Interviewer: What is the target?

Designer: It is 6-hydroxymethyl-7,8-dihydropterin pyrophosphokinase from Sulfolobales, or possibly one domain of it. The structures and binding outcomes here are all computer predictions, with nothing measured.

Interviewer: The target sequence is: MNMKIKNDYVEKLNIIRDKRVAVVGAGPNLVSVNEISEDLIISADGATNFLYEHGIIPDIIVTDLDGISVFPEESIYVVHAHGDNIRKLYKVNNMKIVIGSAQVFPFGNIHLFGGFTDGDRAVILAKLFKAKEIVLYGMDFDSGYVGKYSKPYYEQNLPANWVKRNKLKIAKQIIEQVLSKDL

The starting binder, a nanobody numbered sequentially along its chain, is: QVQLVESGGGLVQAGGSLRLACIASGRIYNNYAMAWFRQAPGKEREFVAAILLANGKTYYGESVKGRFTISRDNAKNTVYLQMNRLKPEDTAVYFCAAARVRKFTYDPPENYDFWGQGTQVTVSS

Co-folded model of the target and the binder:
């Protein structure tokens, strides 16, 4: 991300308004999804790889750069930069339309409403930009597993360690609160 | 608005080859598939081949696998069907179609948004 550029790209997220929006996460049940019929698709990180394998280019991609390995030119990228992913920022060079997550999510209650995982950030984004309807795919937070598509080198769903299980629990709580409220 | 126009049909001897072209007027986005279907007299429309524009992945009907090749030329907004080792059973009207990819395989005919008028292929014995 380039801190000196105040970009106009945030307004492009208004394509969400009044749409039926699919939010696609890389959770274990993603591999069982066989159709997405919503008007607009937001993919979270590694779920992008799954969609691309099936010929689907997401409209918006929310990513911390960890799991994503394909970079469709037409997509709008919402990139979350943090200390753990600084070495992966070179991936942004493959992206045409890039928005920093700090440009979109509020700072005041960022721990609760700024998202905790790419999946919950994608749901928050859809709500902030007034999606008509939000349908979740690959967002199975209670399984005890991380999905095959959460990392490009995984060959199967894997048991979640304690840290990851806690992250998924928090993400579930955020999503439930966001979906239950009118923003 | 997308319009699809097929060309390249005609009469050919068994064992011969034809190359069909489908030219799209208007923009077809990369989240679309383009496909060929065929319909012989008195029969239902049969899937022949498809190409996913996002990643170039191709699918073939079982009866044409190994003999037909689908390809695209993005510069000309054109999809081709190379048909080799043609058989009398390949005689049909061949239709070009396009659909936004919704299913994670090729779509059934009812899911295609745009259709060409068709081109006749006749294979004589």
């Amino acid at each position: 991300m380039n801190m000196k550029i105040k970009n106009d790209y945030v307004e492009k997220l208004n394509i969400i308004r009044d749409k039926r929006v699919a939010v696609v996460g890389a959770g274990p049940n993603l591999v069982s999804v066989n159709e997405i019929s919503e008007d607009l698709i937001i993919s979270a990180d590694g779920a992008t790889n799954f969609l691309y394998e099936h010929g689907i280019i997401p409209d918006i991609i929310v990513t911390d750069l960890d799991g994503i390995s394909v970079f469709p030119e037409e997509s709008i990228y919402v990139v979350h930069a943090h200390g753990d992913n600084i070495r992966k920022l070179y991936k942004v060079n493959n992206m045409k339309i890039v928005i920093g997550s700090a440009q979109v999510f509020p700072f005041g209650n960022i721990h609760l409403f700024g998202g905790f995982t790419d999946g919950d950030r994608a749901v928050i984004l859809a709500k902030l930009f007034k999606a008509k309807e939000i349908v979740l795919y690959g967002m199975d937070f209670d399984s005890g597993y991380v999905g095959k598509y959460s990392k490009p080198y995984y060959e199967q769903n894997l048991p979640a360690n304690w840290v990851k299980r806690n992250k998924l629990k928090i993400a579930k709580q955020i999503i439930e609160q966001v979906l239950s409220k009118d923003l | 608005q997308v319009q699809l126009v097929e060309s390249g049909g005609g009469l050919v001897q068994a064992g011969g080859s034809l190359r069909l072209a489908c030219i799209a007027s208007g923009r077809i986005y990369n989240n679309y598939a383009m496909a060929w279907f065929r319909q012989a007299p008195g029969k239902e429309r049969e899937f022949v081949a498809a190409i996913l524009l996002a990643n170039g992945k191709t699918y073939y009907g079982e009866s044409v696998k190994g003999r037909f090749t689908i390809s695209r030329d993005n510069a000309k907004n054109t999809v081709y069907l190379q048909m080799n080792r043609l058989k009398p059973e390949d005689t049909a009207v061949y239709f070009c179609a396009a659909a936004r990819v919704r299913k994670f395989t090729y779509d059934p005919p009812e899911n295609y948004d745009f259709w060409g008028q068709g081109t006749q292929v006749t294979v004589s014995s």

Where does it sit?

Designer: On target loops and a helix, with hydrophobic residues flanked by acidic ones. The binder's CDR3 lays Phe104 against target Val33, Asn34, Phe50, His54 and Ile56, while its residues 102 and 104 pair backbone to backbone with target Ile36 and Asn34. CDR2 meets the helix end, and CDR1 reaches target Glu74. This design is our first baseline.

Interviewer: The first step swaps the binder's alanine 54 to phenylalanine, lysine 103 to glutamine and phenylalanine 104 to glutamine. Is binding better or worse?

Designer: Far worse, by prediction, with no reliable pose. In the baseline, Ala54 lies against target Gly55 and Ile57, and Lys103 against target Glu35. Crowding at 54 or putting a polar amide on Phe104's hydrophobic patch could be responsible.

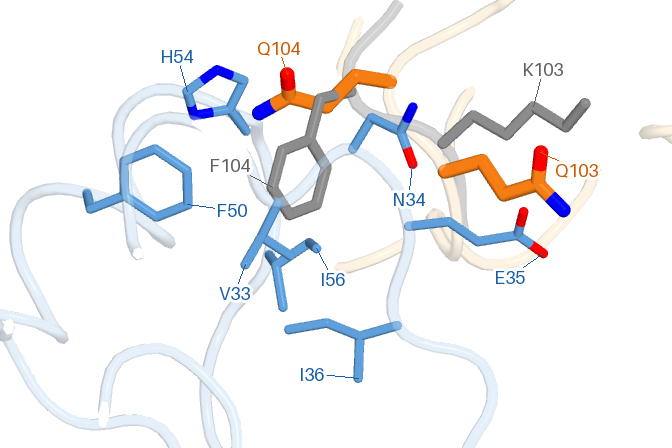
Glutamines 103 and 104 overlaid on the baseline pose near target Glu35 and Phe50, with old side chains gray, new ones orange and target residues blue. Only one of the repeated predictions is pictured each time, with dashes for its possible hydrogen bonds; the text goes by what most predictions agree on, which may be fewer bonds.

Interviewer: With asparagine 55 to serine and phenylalanine 104 to tryptophan, does it bind more or less avidly?

Designer: Less avidly, the model says, and its placement is uncertain. The binder's Asn55 hydrogen-bonds to the backbone of target Tyr52 and Glu53. Serine may fall short of them, or tryptophan may be too bulky for its patch.

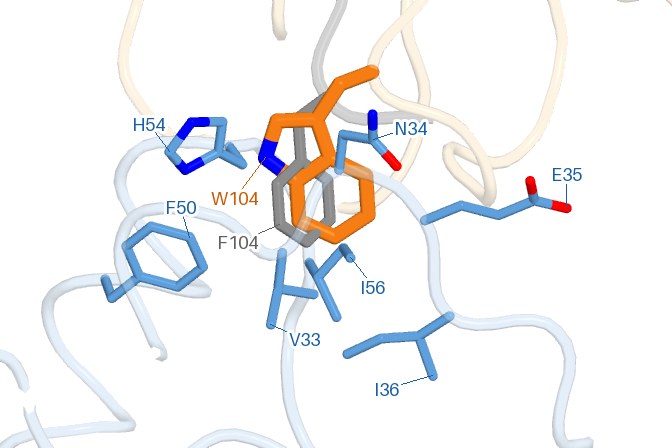
Phenylalanine 104 to tryptophan, with target Val33, Phe50, His54 and Ile56.

Interviewer: How do lysine 103 to histidine, phenylalanine 104 to methionine and aspartate 113 to serine affect the bound state?

Designer: It is predicted to be stabilised, so this becomes the baseline. His103 keeps the packing on target Glu35 and adds a hydrogen bond. Met104 retains phenylalanine's contacts and also reaches target Ile36, perhaps because a flexible hydrophobic chain fits more closely. Position 113 has no steady contact before or after. The swaps share the credit.

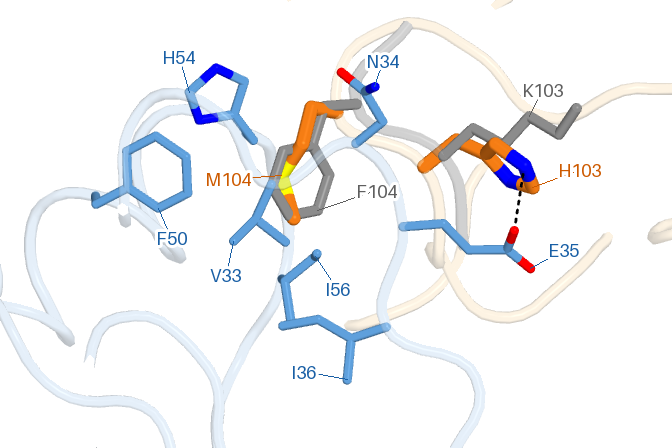
Lysine 103 to histidine and phenylalanine 104 to methionine, with target Glu35, Ile36 and Phe50.

Interviewer: Is binding preserved with arginine 100 to tyrosine and methionine 104 to aspartate?

Designer: No, predicted binding falls sharply, and no convincing pose emerges. Arg100 forms a salt bridge with target Asp59 and bonds to the target's Asp39 backbone. Tyrosine removes that positive charge, while aspartate brings a negative one to the hydrophobic patch, where burial is probably costly.

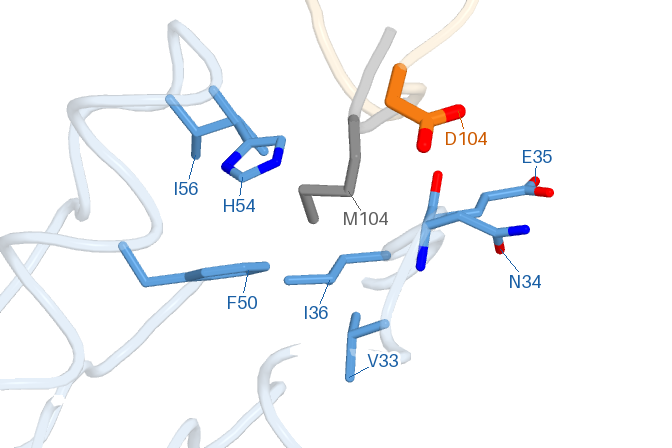
Methionine 104 to aspartate, with target Val33, Ile36, Phe50 and Ile56.

Interviewer: What about asparagine 31 to leucine, valine 101 to phenylalanine and arginine 102 to tyrosine: better or worse?

Designer: Much worse in the model, which cannot place it confidently. Asn31 rests on target Ile57, Val101 on target Gly55 and Ile56, and Arg102 bonds to the backbone of target Ile36, Ser37 and Glu38. A ring may crowd position 101, and tyrosine lacks arginine's spread of hydrogen-bond donors.

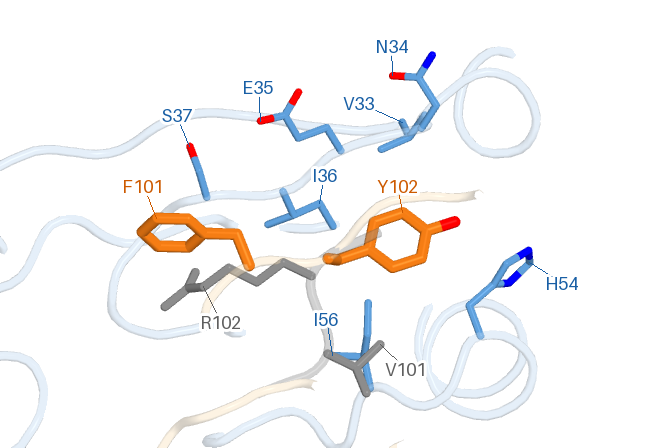
Valine 101 to phenylalanine and arginine 102 to tyrosine, with target Ile36, Ser37 and Ile56.

Interviewer: Do tyrosine 29 to proline and asparagine 31 to arginine make it more or less avid?

Designer: More avid, as computed, and both carry forward. Arg31 stays on target Ile57 and adds a salt bridge and a backbone hydrogen bond to target Glu74. Pro29 grazes that glutamate, where tyrosine had no steady contact. The charge pairing may help, as may a stiffer CDR1.

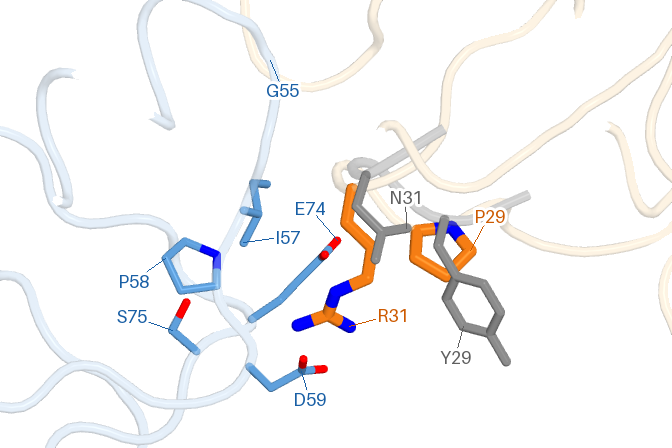
Tyrosine 29 to proline and asparagine 31 to arginine, with target Ile57 and Glu74.

Interviewer: What happens to the bound state with asparagine 30 to tyrosine, arginine 31 to isoleucine and arginine 100 to leucine?

Designer: The prediction is strong destabilisation, without a trustworthy pose. The baseline's Asn30 and Arg31 engage target Glu74, and Arg100 pairs with target Asp59. Hydrophobic replacements for the arginines cannot form salt bridges and may suit this acidic edge poorly.

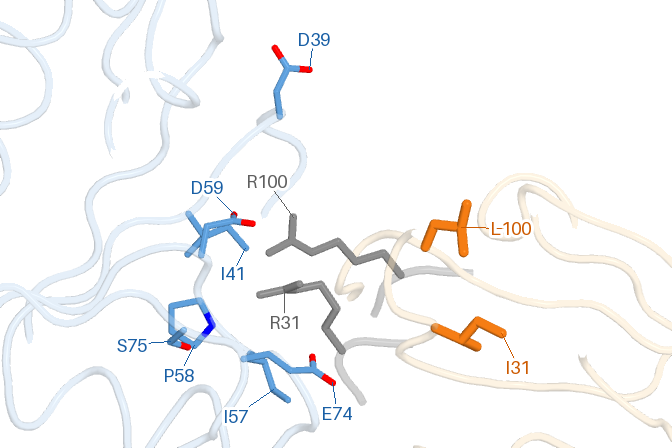
Arginine 31 to isoleucine and arginine 100 to leucine, overlaid on the baseline pose near target Asp59 and Glu74.

Interviewer: Does binding survive leucine 52 to asparagine and arginine 100 to tyrosine?

Designer: It is predicted to weaken. Asn52 keeps leucine's contact with target Gly55 and adds a backbone bond there. But Tyr100 only brushes target Asp59, losing arginine's salt bridge and its bond to the target's Ile57 backbone. The bridge from Arg31 to target Glu74 goes too. The new hydrogen bonds apparently don't compensate.

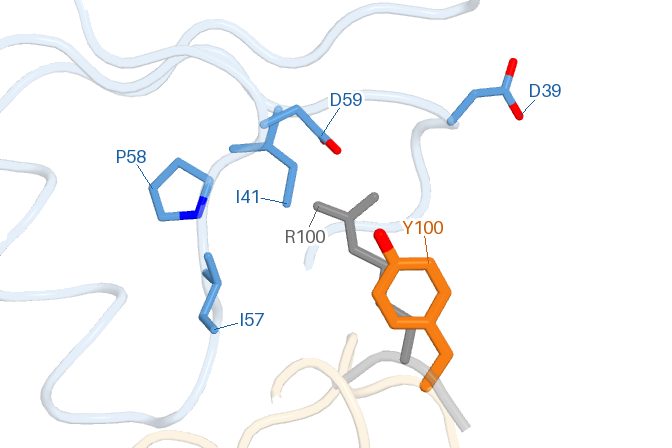
Arginine 100 to tyrosine, with target Ile57 and Asp59.

Interviewer: Is it better or worse with arginine 31 to aspartate and tyrosine 106 to leucine?

Designer: Better, the model predicts, making this the baseline. Asp31 stays on target Ile57 but gives up the bonds to target Glu74, so that salt bridge is dispensable. Position 106 has no steady contact either way. Elsewhere, the binder's Leu52 gains packing on target His54, and its Asn55 on target Tyr52. The binder may sit differently, but the swapped residues' own contacts don't explain the gain.

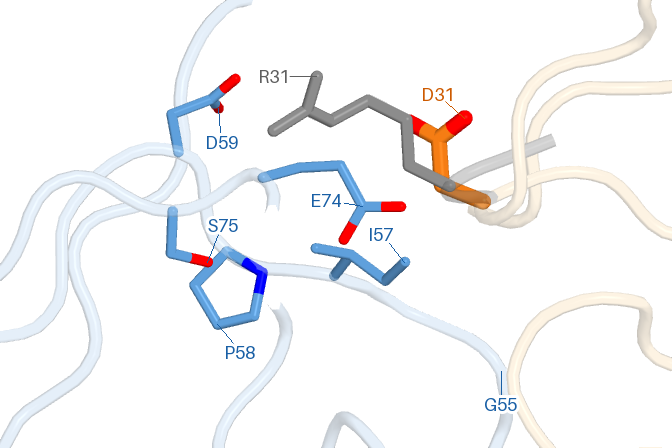
Arginine 31 to aspartate, with target Ile57 and Glu74.

Interviewer: And asparagine 30 to glycine with aspartate 31 to asparagine: more or less avid?

Designer: Less avid, by prediction. Asn31 still rests on target Ile57, but Gly30 loses the hydrogen bond to target Glu74 and hardly reaches the surface. The binder's Arg102 also slips off target Ile36 and Ile41. Glycine may cost both a bond and some loop rigidity.

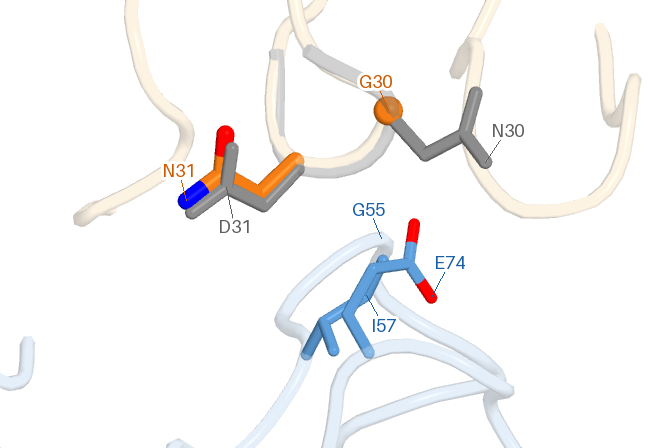
Asparagine 30 to glycine and aspartate 31 to asparagine, with target Ile57 and Glu74.

Interviewer: How does the complex respond to leucine 52 to valine and lysine 57 to asparagine?

Designer: It is computed to be less stable. Val52 keeps target Gly55 but loses target His54, and the binder's residue 57 only skims target Glu53 in either form. Leucine's reach may matter, though so might lysine's charge.

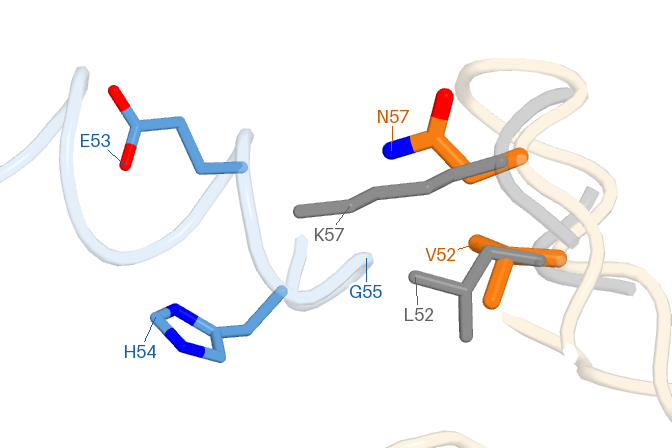
Leucine 52 to valine and lysine 57 to asparagine, with target Glu53, His54 and Gly55.

Interviewer: Is binding retained with asparagine 55 to lysine and arginine 102 to serine?

Designer: No, a large drop is predicted, with no dependable pose. Asn55 bonds to the target's helix end. Arg102 now bonds to the backbone of target Ile36, Glu38 and Asp39 and lies against target Ile36 and Ile41. Serine is probably too short for that, and lysine may not reproduce the amide's geometry.

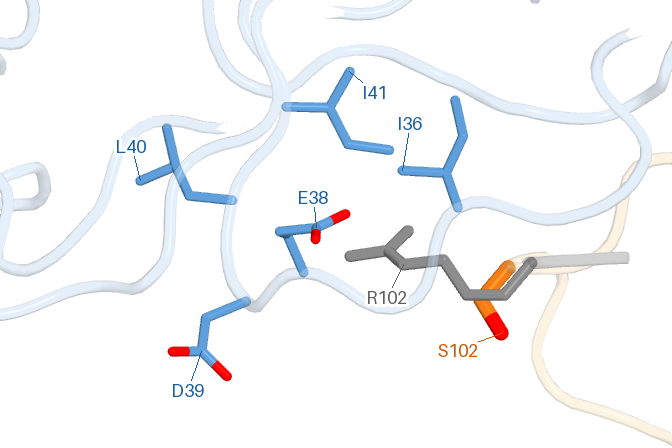
Arginine 102 to serine, with target Ile36, Glu38, Asp39 and Ile41.

Interviewer: Better or worse for aspartate 31 to alanine and alanine 54 to tyrosine?

Designer: Far worse in the prediction, and the pose is unresolved. Asp31 touches target Ile57, while Ala54 nestles among target Tyr52, Gly55 and Ile57. I suspect there is little room for a ring at 54, though neither swap is tested alone.

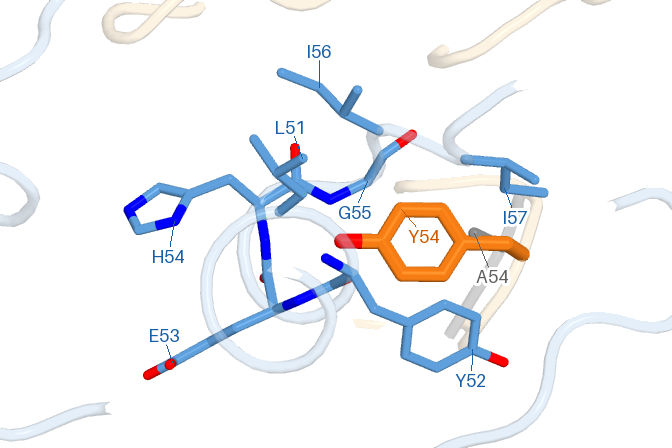
Alanine 54 to tyrosine, overlaid on the baseline pose near target Tyr52, Gly55 and Ile57.

Interviewer: Do asparagine 30 to tryptophan and valine 101 to isoleucine raise or lower avidity?

Designer: They lower it greatly, as modelled. Trp30 still bonds to target Glu74 and adds packing, and Ile101 keeps target Gly55 and Ile56. However, the binder's Ala54 leaves target Gly55, and its Asn55 loses the bond to target Glu53. Added bulk may be nudging CDR2 away.

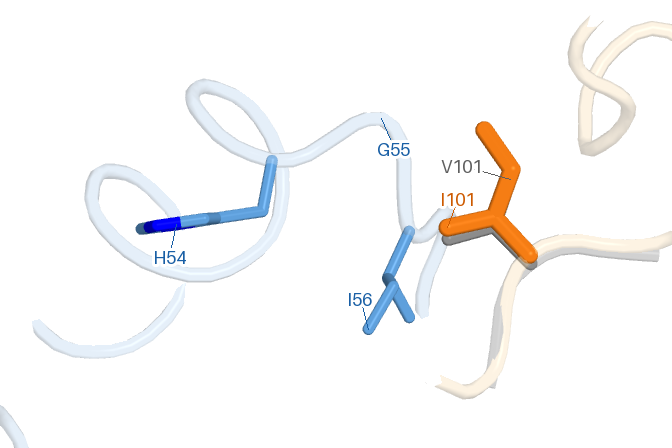
Valine 101 to isoleucine, with target Gly55 and Ile56.

Interviewer: What do leucine 52 to isoleucine and valine 101 to methionine do to the bound state?

Designer: They are expected to destabilise it severely. Ile52 loses target His54, as valine does. Met101 keeps its neighbours, but Ala54 again leaves target Gly55, and Arg102 stops packing on target Ile36. Crowding at 101 and early branching at 52 are both plausible causes.

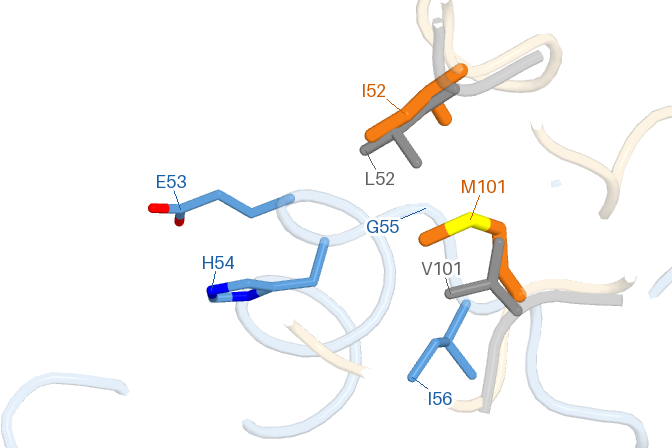
Leucine 52 to isoleucine and valine 101 to methionine, with target His54, Gly55 and Ile56.

Interviewer: Does binding hold with alanine 54 to isoleucine and histidine 103 to tyrosine?

Designer: No, the model has it reduced. Tyr103 matches histidine's contacts with target Glu35. Ile54 keeps alanine's packing but loses the backbone bond to target Tyr52, and Arg102 loses its bond to target Glu38. That again suggests limited room at 54.

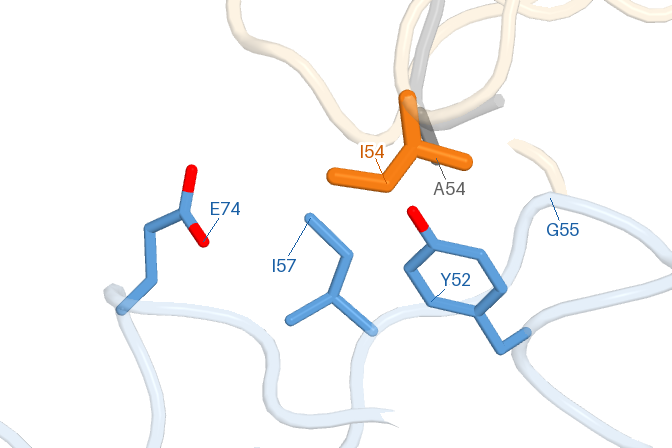
Alanine 54 to isoleucine, with target Tyr52, Gly55 and Ile57.

Interviewer: Are aspartate 31 to serine and valine 101 to alanine better or worse?

Designer: Neither: predicted binding is about the same, so the baseline stays. Ser31 still touches target Ile57, and Ala101 target Gly55 and Ile56, although Met104 loses target Ile36. Position 101 seems to tolerate shrinking better than growing.

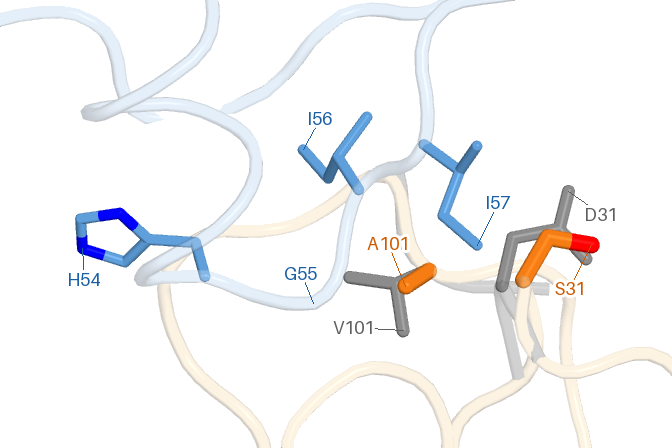
Aspartate 31 to serine and valine 101 to alanine, with target Gly55, Ile56 and Ile57.

Interviewer: Which design is best overall?

Designer: The baseline from step nine, carrying Pro29, Asp31, His103, Met104, Leu106 and Ser113. It has a confidently modelled interface and is predicted to bind far better than the start.

Its sequence is: QVQLVESGGGLVQAGGSLRLACIASGRIPNDYAMAWFRQAPGKEREFVAAILLANGKTYYGESVKGRFTISRDNAKNTVYLQMNRLKPEDTAVYFCAAARVRHMTLDPPENYSFWGQGTQVTVSS

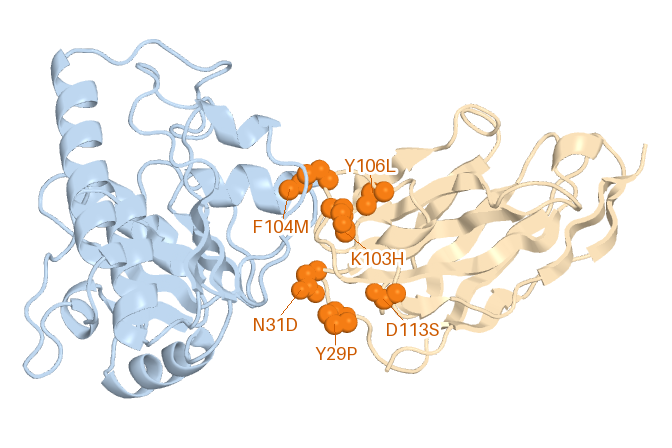
The final complex, target pale blue and binder pale orange, with side chains that differ from the start as orange spheres.

Interviewer: So what does this target want from a binder?

Designer: The predictions favor a CDR3 that pairs with the backbone of target Asn34 and Ile36 and lays a flexible hydrophobic side chain, Met104, against target Val33, Phe50 and Ile56. Beside it, they favor Arg100 for target Asp59, Arg102 for the loop backbone and His103 for target Glu35.

Around target Gly55, they favor a close fit: alanine at the binder's 54, valine or alanine at 101, Leu52 reaching target His54, and Asn55 bonding to the helix end. In CDR1, Asn30 suits target Glu74, while 31 accepts several polar side chains.

Because the swaps come in groups, these preferences are inferences. The predictions argue against extra bulk at 54 or 101, against glutamine, aspartate or tryptophan at 104, and against removing either arginine at 100 or 102.